The target is a BLUF domain-containing protein from Aequorivita.

Target sequence: MNDLGLITRGFFYLYIRMEHTICYLSKEAEALKDSELESLFKFIVAMNPTLNISGALLYNNNFFLQVLEGKKEIIKELFAKIRKDKRHKDILMILDQKIENRIFENYEANFSIMKTKKDIEKLNTYLSHYDFENKYPKNIKTLIEPFLL

Starting nanobody, numbered sequentially along the chain: ELQLVESGGGLVQAGGSLTVSCAASGRIEGYNFIGWSRQAPGKERELVAGILMNRNIIYADSVKGRFTISRDNAKNTLYLQMNSLKPEDTAMYYCAAGTFTLRGRNFLDDIAYWGQGTQVTVSG

Folding the sequences together gives this model.
């Protein structure tokens, strides 16, 4: 038995600590056709698993709230493209931080689009199962509150 | 009724530092946003920094890493520490508070209370 365990443990530790989240709020720039919105949503759902990105996109009253979970470099690169997308404006980054554990990896096929109050109520219930001391899911639960009204 | 009064503005050299303060008269705990905006001559008012949902600190890209927002709940006062100031930071700085509800056209439309502003001028 060789000493690969020490190197592997170091790499495994660094890999866990490289998990990252970006959460942002934005406003739909100009009235998008329903077909344009649906195409955007289908693209996101198809592409994010290929990048090992989990999370959710909430859409209500022409606001977008998106949570991205993944490797820091990948989601920062994705967010740079998102920031330049002309389909939304007034982009407000709320979270940009390391996380120990993803919370969406086992929720609704790892990435979901939430357009109804029922969808968001289900997410709110899911998030309520986390301890209050777990700051990341608590932050997300707080941020979705306006979408439940 | 909430009133917001800014202070601490002034003239400062480029690269310098300045702290502006916002004293609130009234309850601010009922609002889910409190923060700072600014308006340079001939430009639209823009968000600078804020505390959203009583916990999430947000910054405009142009000030991230240079500005720090904080508040002292006992004094009912909001602060903006501005470091590494640039001439482009010259503006009237306004304290702002409101309740984000998704009913407005954009985030700033939900701001219910604005102060009168304090001038920050960065020379050189």
């Amino acid at each position: 038995m060789n000493d690969l365990g020490l190197i592997t443990r170091g790499f495994f530790y660094l890999y866990i600590r490289m998990e990252h989240t970006i959460c942002y709020l934005s406003k739909e720039a100009e009235a998008l056709k329903d077909s344009e919105l649906e195409s955007l949503f289908k693209f996101i759902v198809a592409m994010n698993p290929t990048l090992n990105i989990s999370g959710a996109l909430l859409y209500n009253n022409n606001f977008f709230l998106q949570v991205l979970e993944g490797k820091k470099e990948i989601i920062k690169e994705l967010f740079a493209k998102i920031r330049k997308d002309k389909r939304h404006k007034d982009i407000l980054m709320i979270l940009d931080q390391k996380i120990e554990n993803r919370i969406f990896e086992n929720y609704e096929a790892n990435f979901s689009i939430m357009k109804t109050k029922k969808d968001i109520e289900k997410l709110n219930t899911y998030l309520s199962h986390y301890d209050f001391e777990n700051k990341y899911p608590k932050n997300i639960k707080t941020l979705i509150e306006p979408f439940l009204l | 009724e909430l009133q917001l009064v800014e202070s601490g503005g002034g003239l400062v050299q480029a690269g310098g530092s300045l702290t502006v303060s916002c004293a609130a008269s009234g309850r601010i705990e009922g609002y889910n946003f409190i923060g700072w905006s600014r308006q340079a001559p001939g430009k639209e008012r823009e968000l600078v920094a804020g505390i959203l949902m009583n916990r999430n600190i947000i910054y405009a890209d142009s000030v991230k890493g240079r500005f720090t927002i904080s508040r002292d709940n006992a004094k009912n006062t909001l602060y903006l520490q501005m470091n590494s100031l640039k001439p482009e930071d010259t503006a009237m700085y306004y304290c702002a508070a409101g309740t984000f509800t998704l009913r407005g056209r954009n985030f700033l439309d939900d701001i219910a209370y604005w102060g009168q502003g304090t001038q920050v001028t960065v020379s050189g």

All structures and binding outcomes here are computed predictions, not measurements.

The first mutant carries N56I in the binder's CDR2, and the prediction is that it probably binds more tightly. The asparagine rested against the target's I94, whereas isoleucine reaches the helical residues N139, T142 and L143. A branched hydrocarbon plausibly suits that partly greasy surface better than an amide does. Elsewhere, the binder's K64 gains a salt bridge to target D96. The swap is kept.

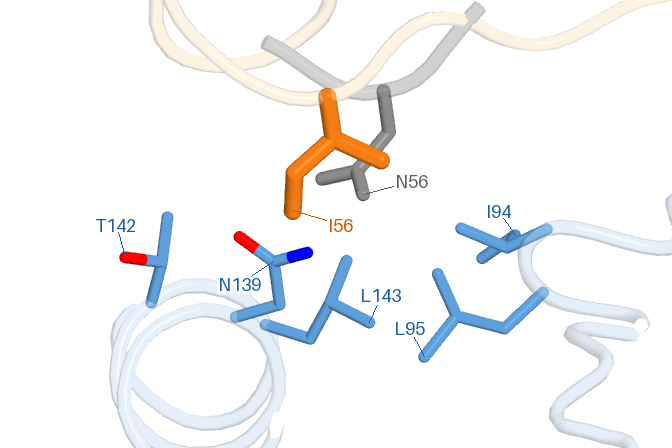
N56I beside target I94, N139, T142 and L143, with the old side chain in gray, the new one in orange and target residues in blue. Throughout, dashed lines are the polar contacts of just the one model drawn; the text follows the consensus of the predictions, so the two can differ.

After M53L in CDR2 and N106F in CDR3, the modelled interface is far less stable than in the best design so far. M53 lay against target T142, while N106 only grazed target F63 and D90. The mutant has no reliable pose, so contacts cannot tell us which swap is responsible. Both are dropped.

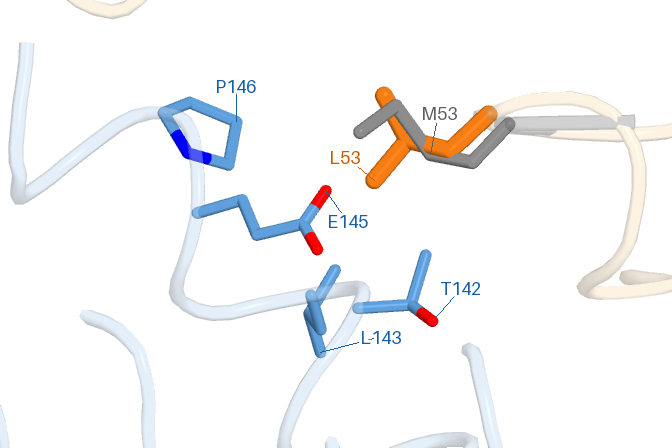
M53L near target T142, L143, E145 and P146.

The predicted effect of F107W, in CDR3, is a large improvement in binding. Phenylalanine touched target L25, F63 and L92. Tryptophan keeps L25 and L92, trades F63 for S26 and K27, and hydrogen bonds to the backbone of target D90. Its broader ring and its NH group may explain the gain, along with new backbone hydrogen bonds from binder Y59 and D61 to target M93 and I91. This becomes the best design so far.

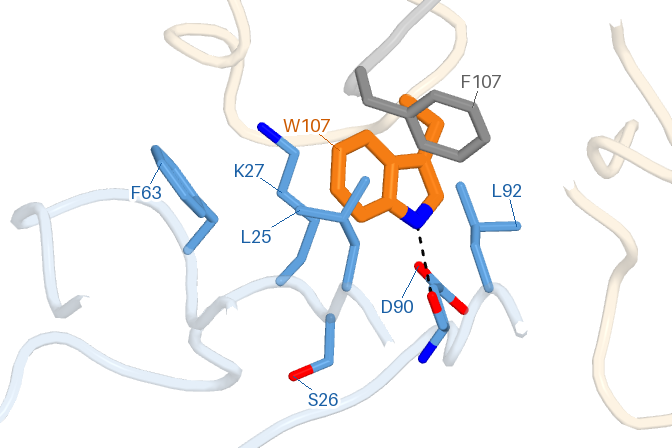
F107W among target L25, S26, K27, F63, D90 and L92.

Pairing Y59W in CDR2 with R103L in CDR3 is expected to be a setback. Both positions keep their backbone hydrogen bonds, to target M93 and N62 respectively, and the tryptophan adds packing against M93. However, the binder's I56 loses touch with target N139. These small changes do not clearly explain the decline, and neither swap is kept.

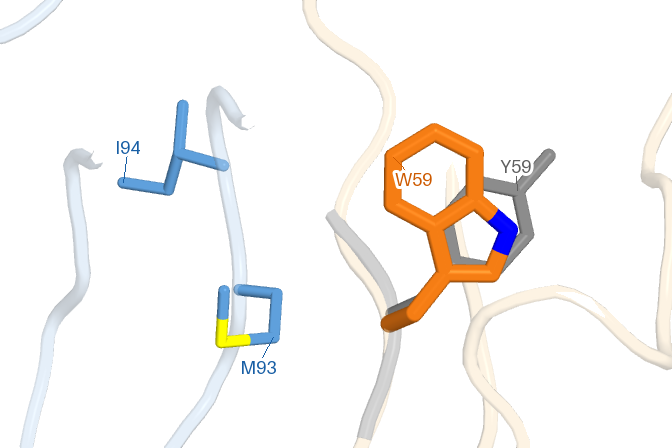
Y59W next to target M93 and I94.

W107K makes the nanobody bind far worse in the prediction. With no trustworthy pose for the mutant, we can only infer that a flexible, charged lysine is a poor substitute for a flat ring lying on target L25 and L92. Tryptophan stays.

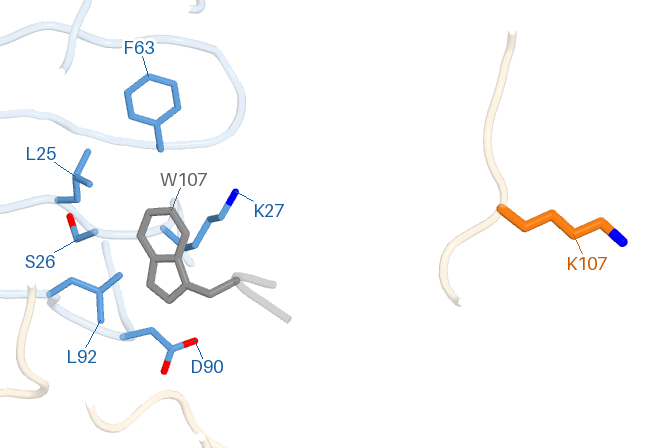
W107K laid onto the earlier design's pose, with target L25, K27, D90 and L92.

W107Q probably leaves the binder holding on far less tightly, according to the computation. Again, no dependable pose emerges. Glutamine can donate a hydrogen bond, as tryptophan does to target D90, and it is uncharged. That suggests the missing hydrophobic ring is the problem it shares with lysine. The swap is discarded.

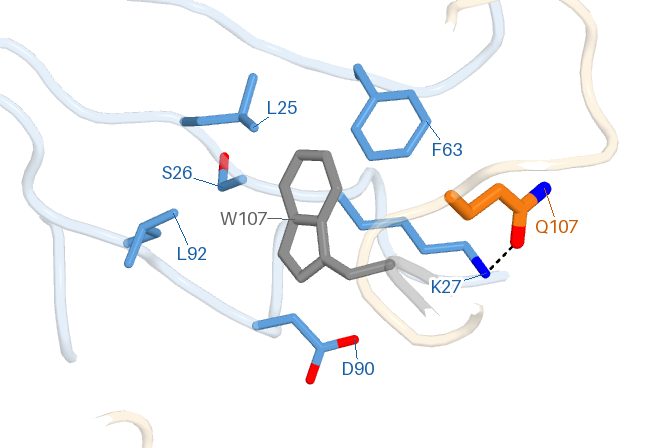
W107Q with target L25, S26, K27, F63, D90 and L92.

With I56T and W107F together, the interface is predicted to be much less stable. Threonine puts a smaller, more polar side chain where isoleucine met target N139, T142 and L143, while phenylalanine undoes the earlier gain at binder position 107. That reversal could account for much of the drop, but the pose is too uncertain to show what threonine adds. Neither is carried forward.

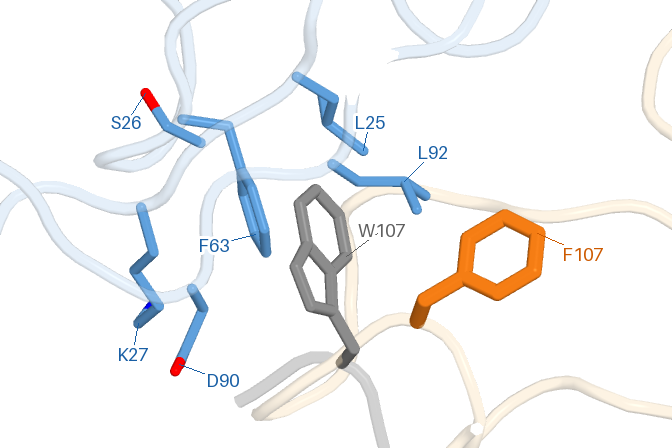
W107F near target L25, F63, D90 and L92.

Judged against the best design so far, the computed effect of I58V plus R103T is about neutral. In CDR2, I58 only brushed target L92, M93 and I94, and valine settles against L92. Threonine preserves the hydrogen bond to target N62, which comes from the binder's backbone and so need not depend on arginine. The design stays as it was.

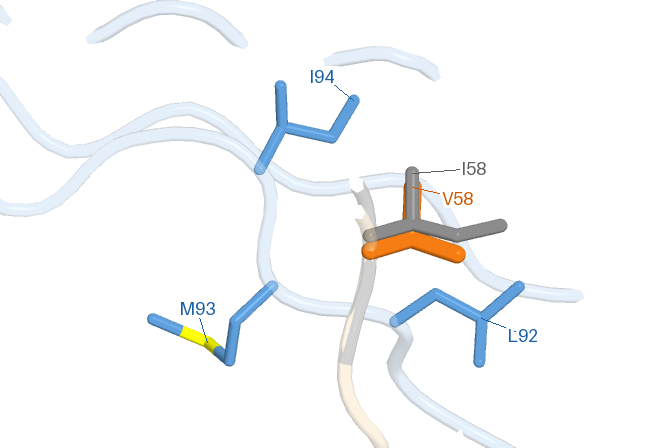
I58V alongside target L92, M93 and I94.

The CDR3 pair L102R and R103Q is likely a major setback for predicted binding. L102 sat against target F63 and F147 and made a backbone hydrogen bond to K27, while R103 made one to target N62. Placing a charge against those aromatic rings is a plausible cause, though the mutant cannot be placed reliably and the two swaps are not separated. Both are set aside.

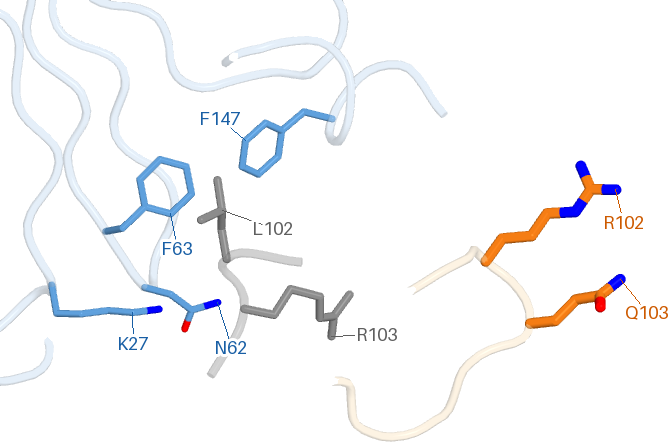
L102R and R103Q laid onto the earlier design's pose, with target K27, N62, F63 and F147.

Combining I57P in CDR2 with W107F makes the modelled nanobody bind better. Proline, like the isoleucine before it, hardly touches target M93 and I94. Phenylalanine gives up the hydrogen bond to target D90 but nestles against L25, S26, F63, D90 and L92. The binder's I58 also regains target I94, and its L102 regains target N61 and P146.

Since phenylalanine was much weaker than tryptophan in the earlier prediction, proline seems to make the difference. Its own contacts do not explain why, though it may stiffen CDR2 in a useful shape. Both swaps join the best design so far.

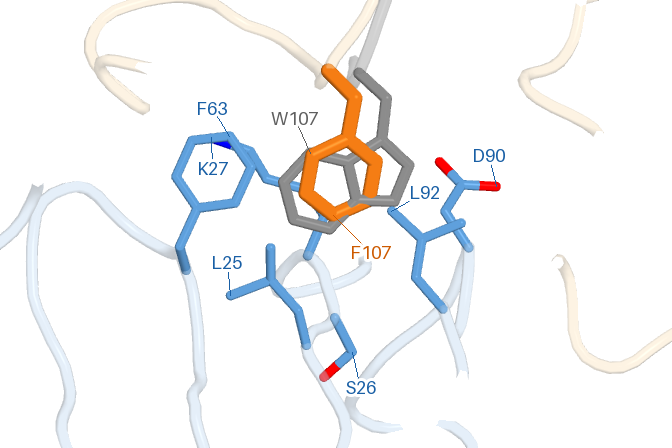
W107F surrounded by target L25, S26, K27, F63, D90 and L92.

R55Q in CDR2, together with F107K, is expected to leave the binder gripping far less tightly. R55 sat near the like charge of target K138, but it also hydrogen bonded to N139 and T142. Glutamine would ease the repulsion while risking those bonds, and lysine again removes the ring at binder position 107. No credible pose is available to apportion the loss, and both swaps are dropped.

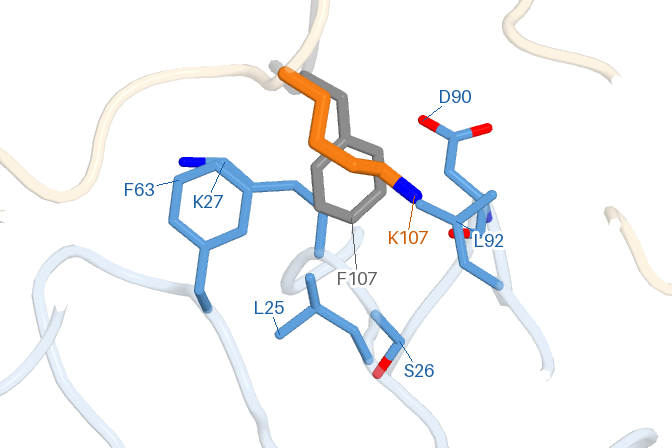
F107K laid onto the earlier design's pose, with target L25, F63, D90 and L92.

After R103L alone, the computed interface is less stable. In the best design so far, the arginine leans on target L149 and hydrogen bonds to its backbone. Leucine loses both contacts, keeping only the backbone bond to target N61. Arginine's reach and polar tip seem useful here, although threonine was tolerated alongside I58V in an earlier design that lacked the L149 contacts. R103 stays.

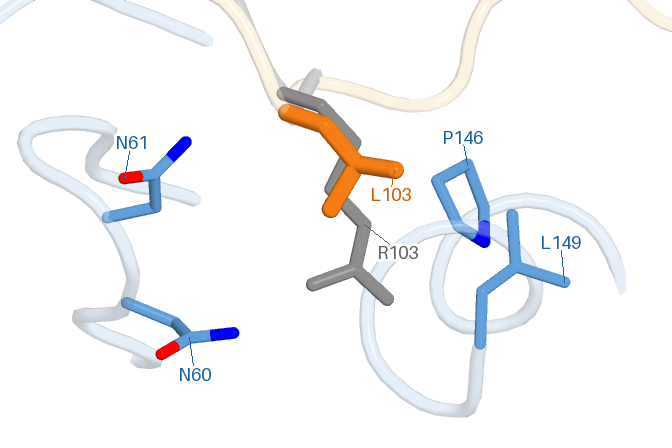
R103L near target N60, N61, P146 and L149.

The predicted effect of I58W is a large reduction in binding. Isoleucine rested on target I94, whereas tryptophan moves to L92 and hydrogen bonds to the backbone of M93. The pose shifts, and despite some new contacts, binder Y59 loses its backbone pairing with target M93 and binder L47 leaves target L92. The ring is probably too bulky for a spot that accepts isoleucine or valine, and it is not kept.

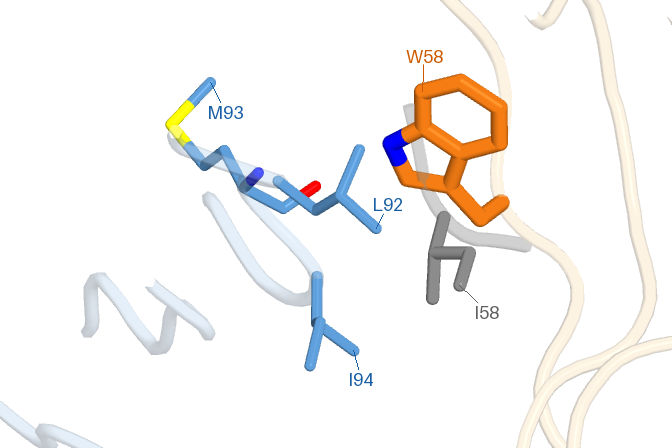
I58W beside target L92, M93 and I94.

G104D, in CDR3, is predicted to be a severe setback. Glycine made a backbone hydrogen bond to target K27. Aspartate loses it and only skims target F63, while the binder's F107 slips away from target S26 and D90. The loop may need glycine's small size or backbone freedom, and glycine is retained.

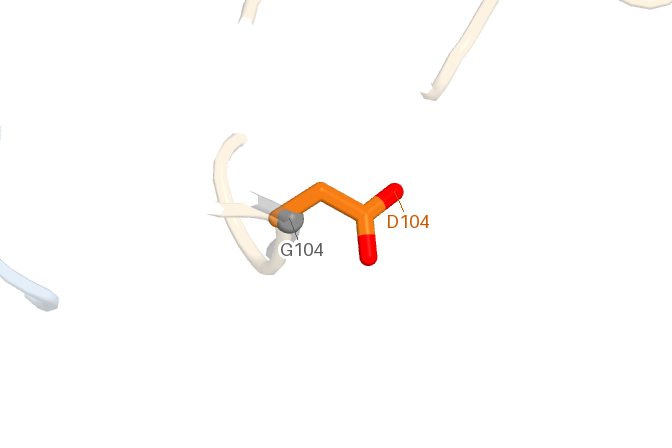
G104D, with no target residue close enough to be drawn.

F100P, also in CDR3, makes the nanobody bind worse in the model. Phenylalanine made only glancing contact with target L25, L92 and P146, and proline keeps just the touch on P146. The binder's F107 also loses its packing on target S26, F63 and D90, suggesting that F100 helps hold the loop in shape. The swap is rejected.

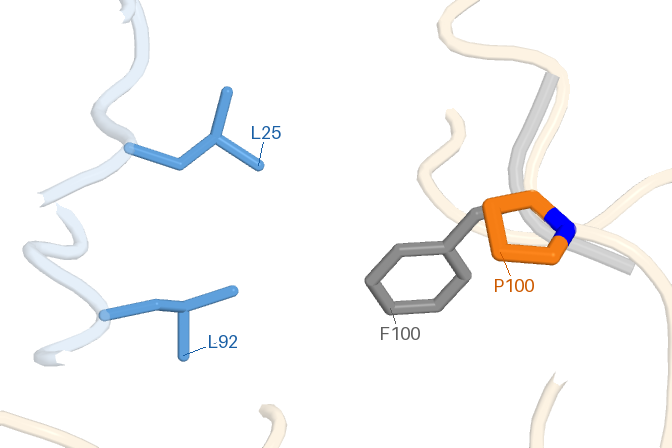
F100P near target L25 and L92.

The best design overall carries N56I and I57P, with position 107 back at phenylalanine, and is predicted to bind far better than the start.

Final sequence: ELQLVESGGGLVQAGGSLTVSCAASGRIEGYNFIGWSRQAPGKERELVAGILMNRIPIYADSVKGRFTISRDNAKNTLYLQMNSLKPEDTAMYYCAAGTFTLRGRNFLDDIAYWGQGTQVTVSG

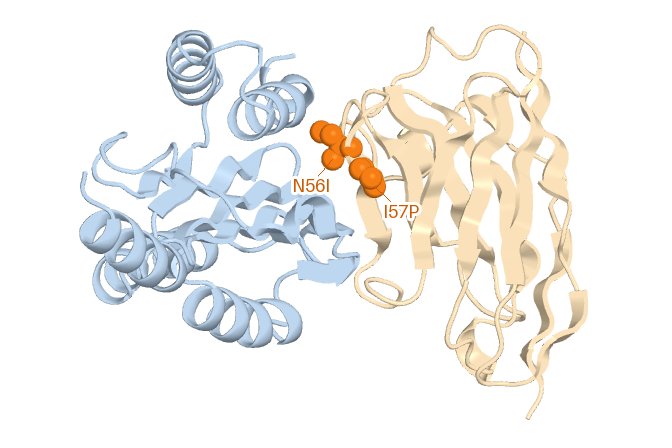
The final complex, with the target in pale blue, the binder in pale orange and side chains that differ from the start as orange spheres.

Against this target, the predictions favor an aromatic ring at binder position 107, lying on target L25 and L92, and a hydrophobic L102 against target F63 and F147. Around those anchors, CDR3 does best with F100, glycine at 104 and an arginine at 103 that reaches target L149.

In CDR2, they favor isoleucine at 56 against the target's helix, proline at 57 when paired with F107, and a modest branched side chain at 58 that lets binder Y59 pair with the backbone of target M93. The binder's M53 and R55 also meet the helix and look worth keeping, though like L102 they were changed only alongside other swaps. The predictions argue against lysine or glutamine at 107, a bulky ring at 58, and swaps at 100 or 104 that disturb the packing of F107.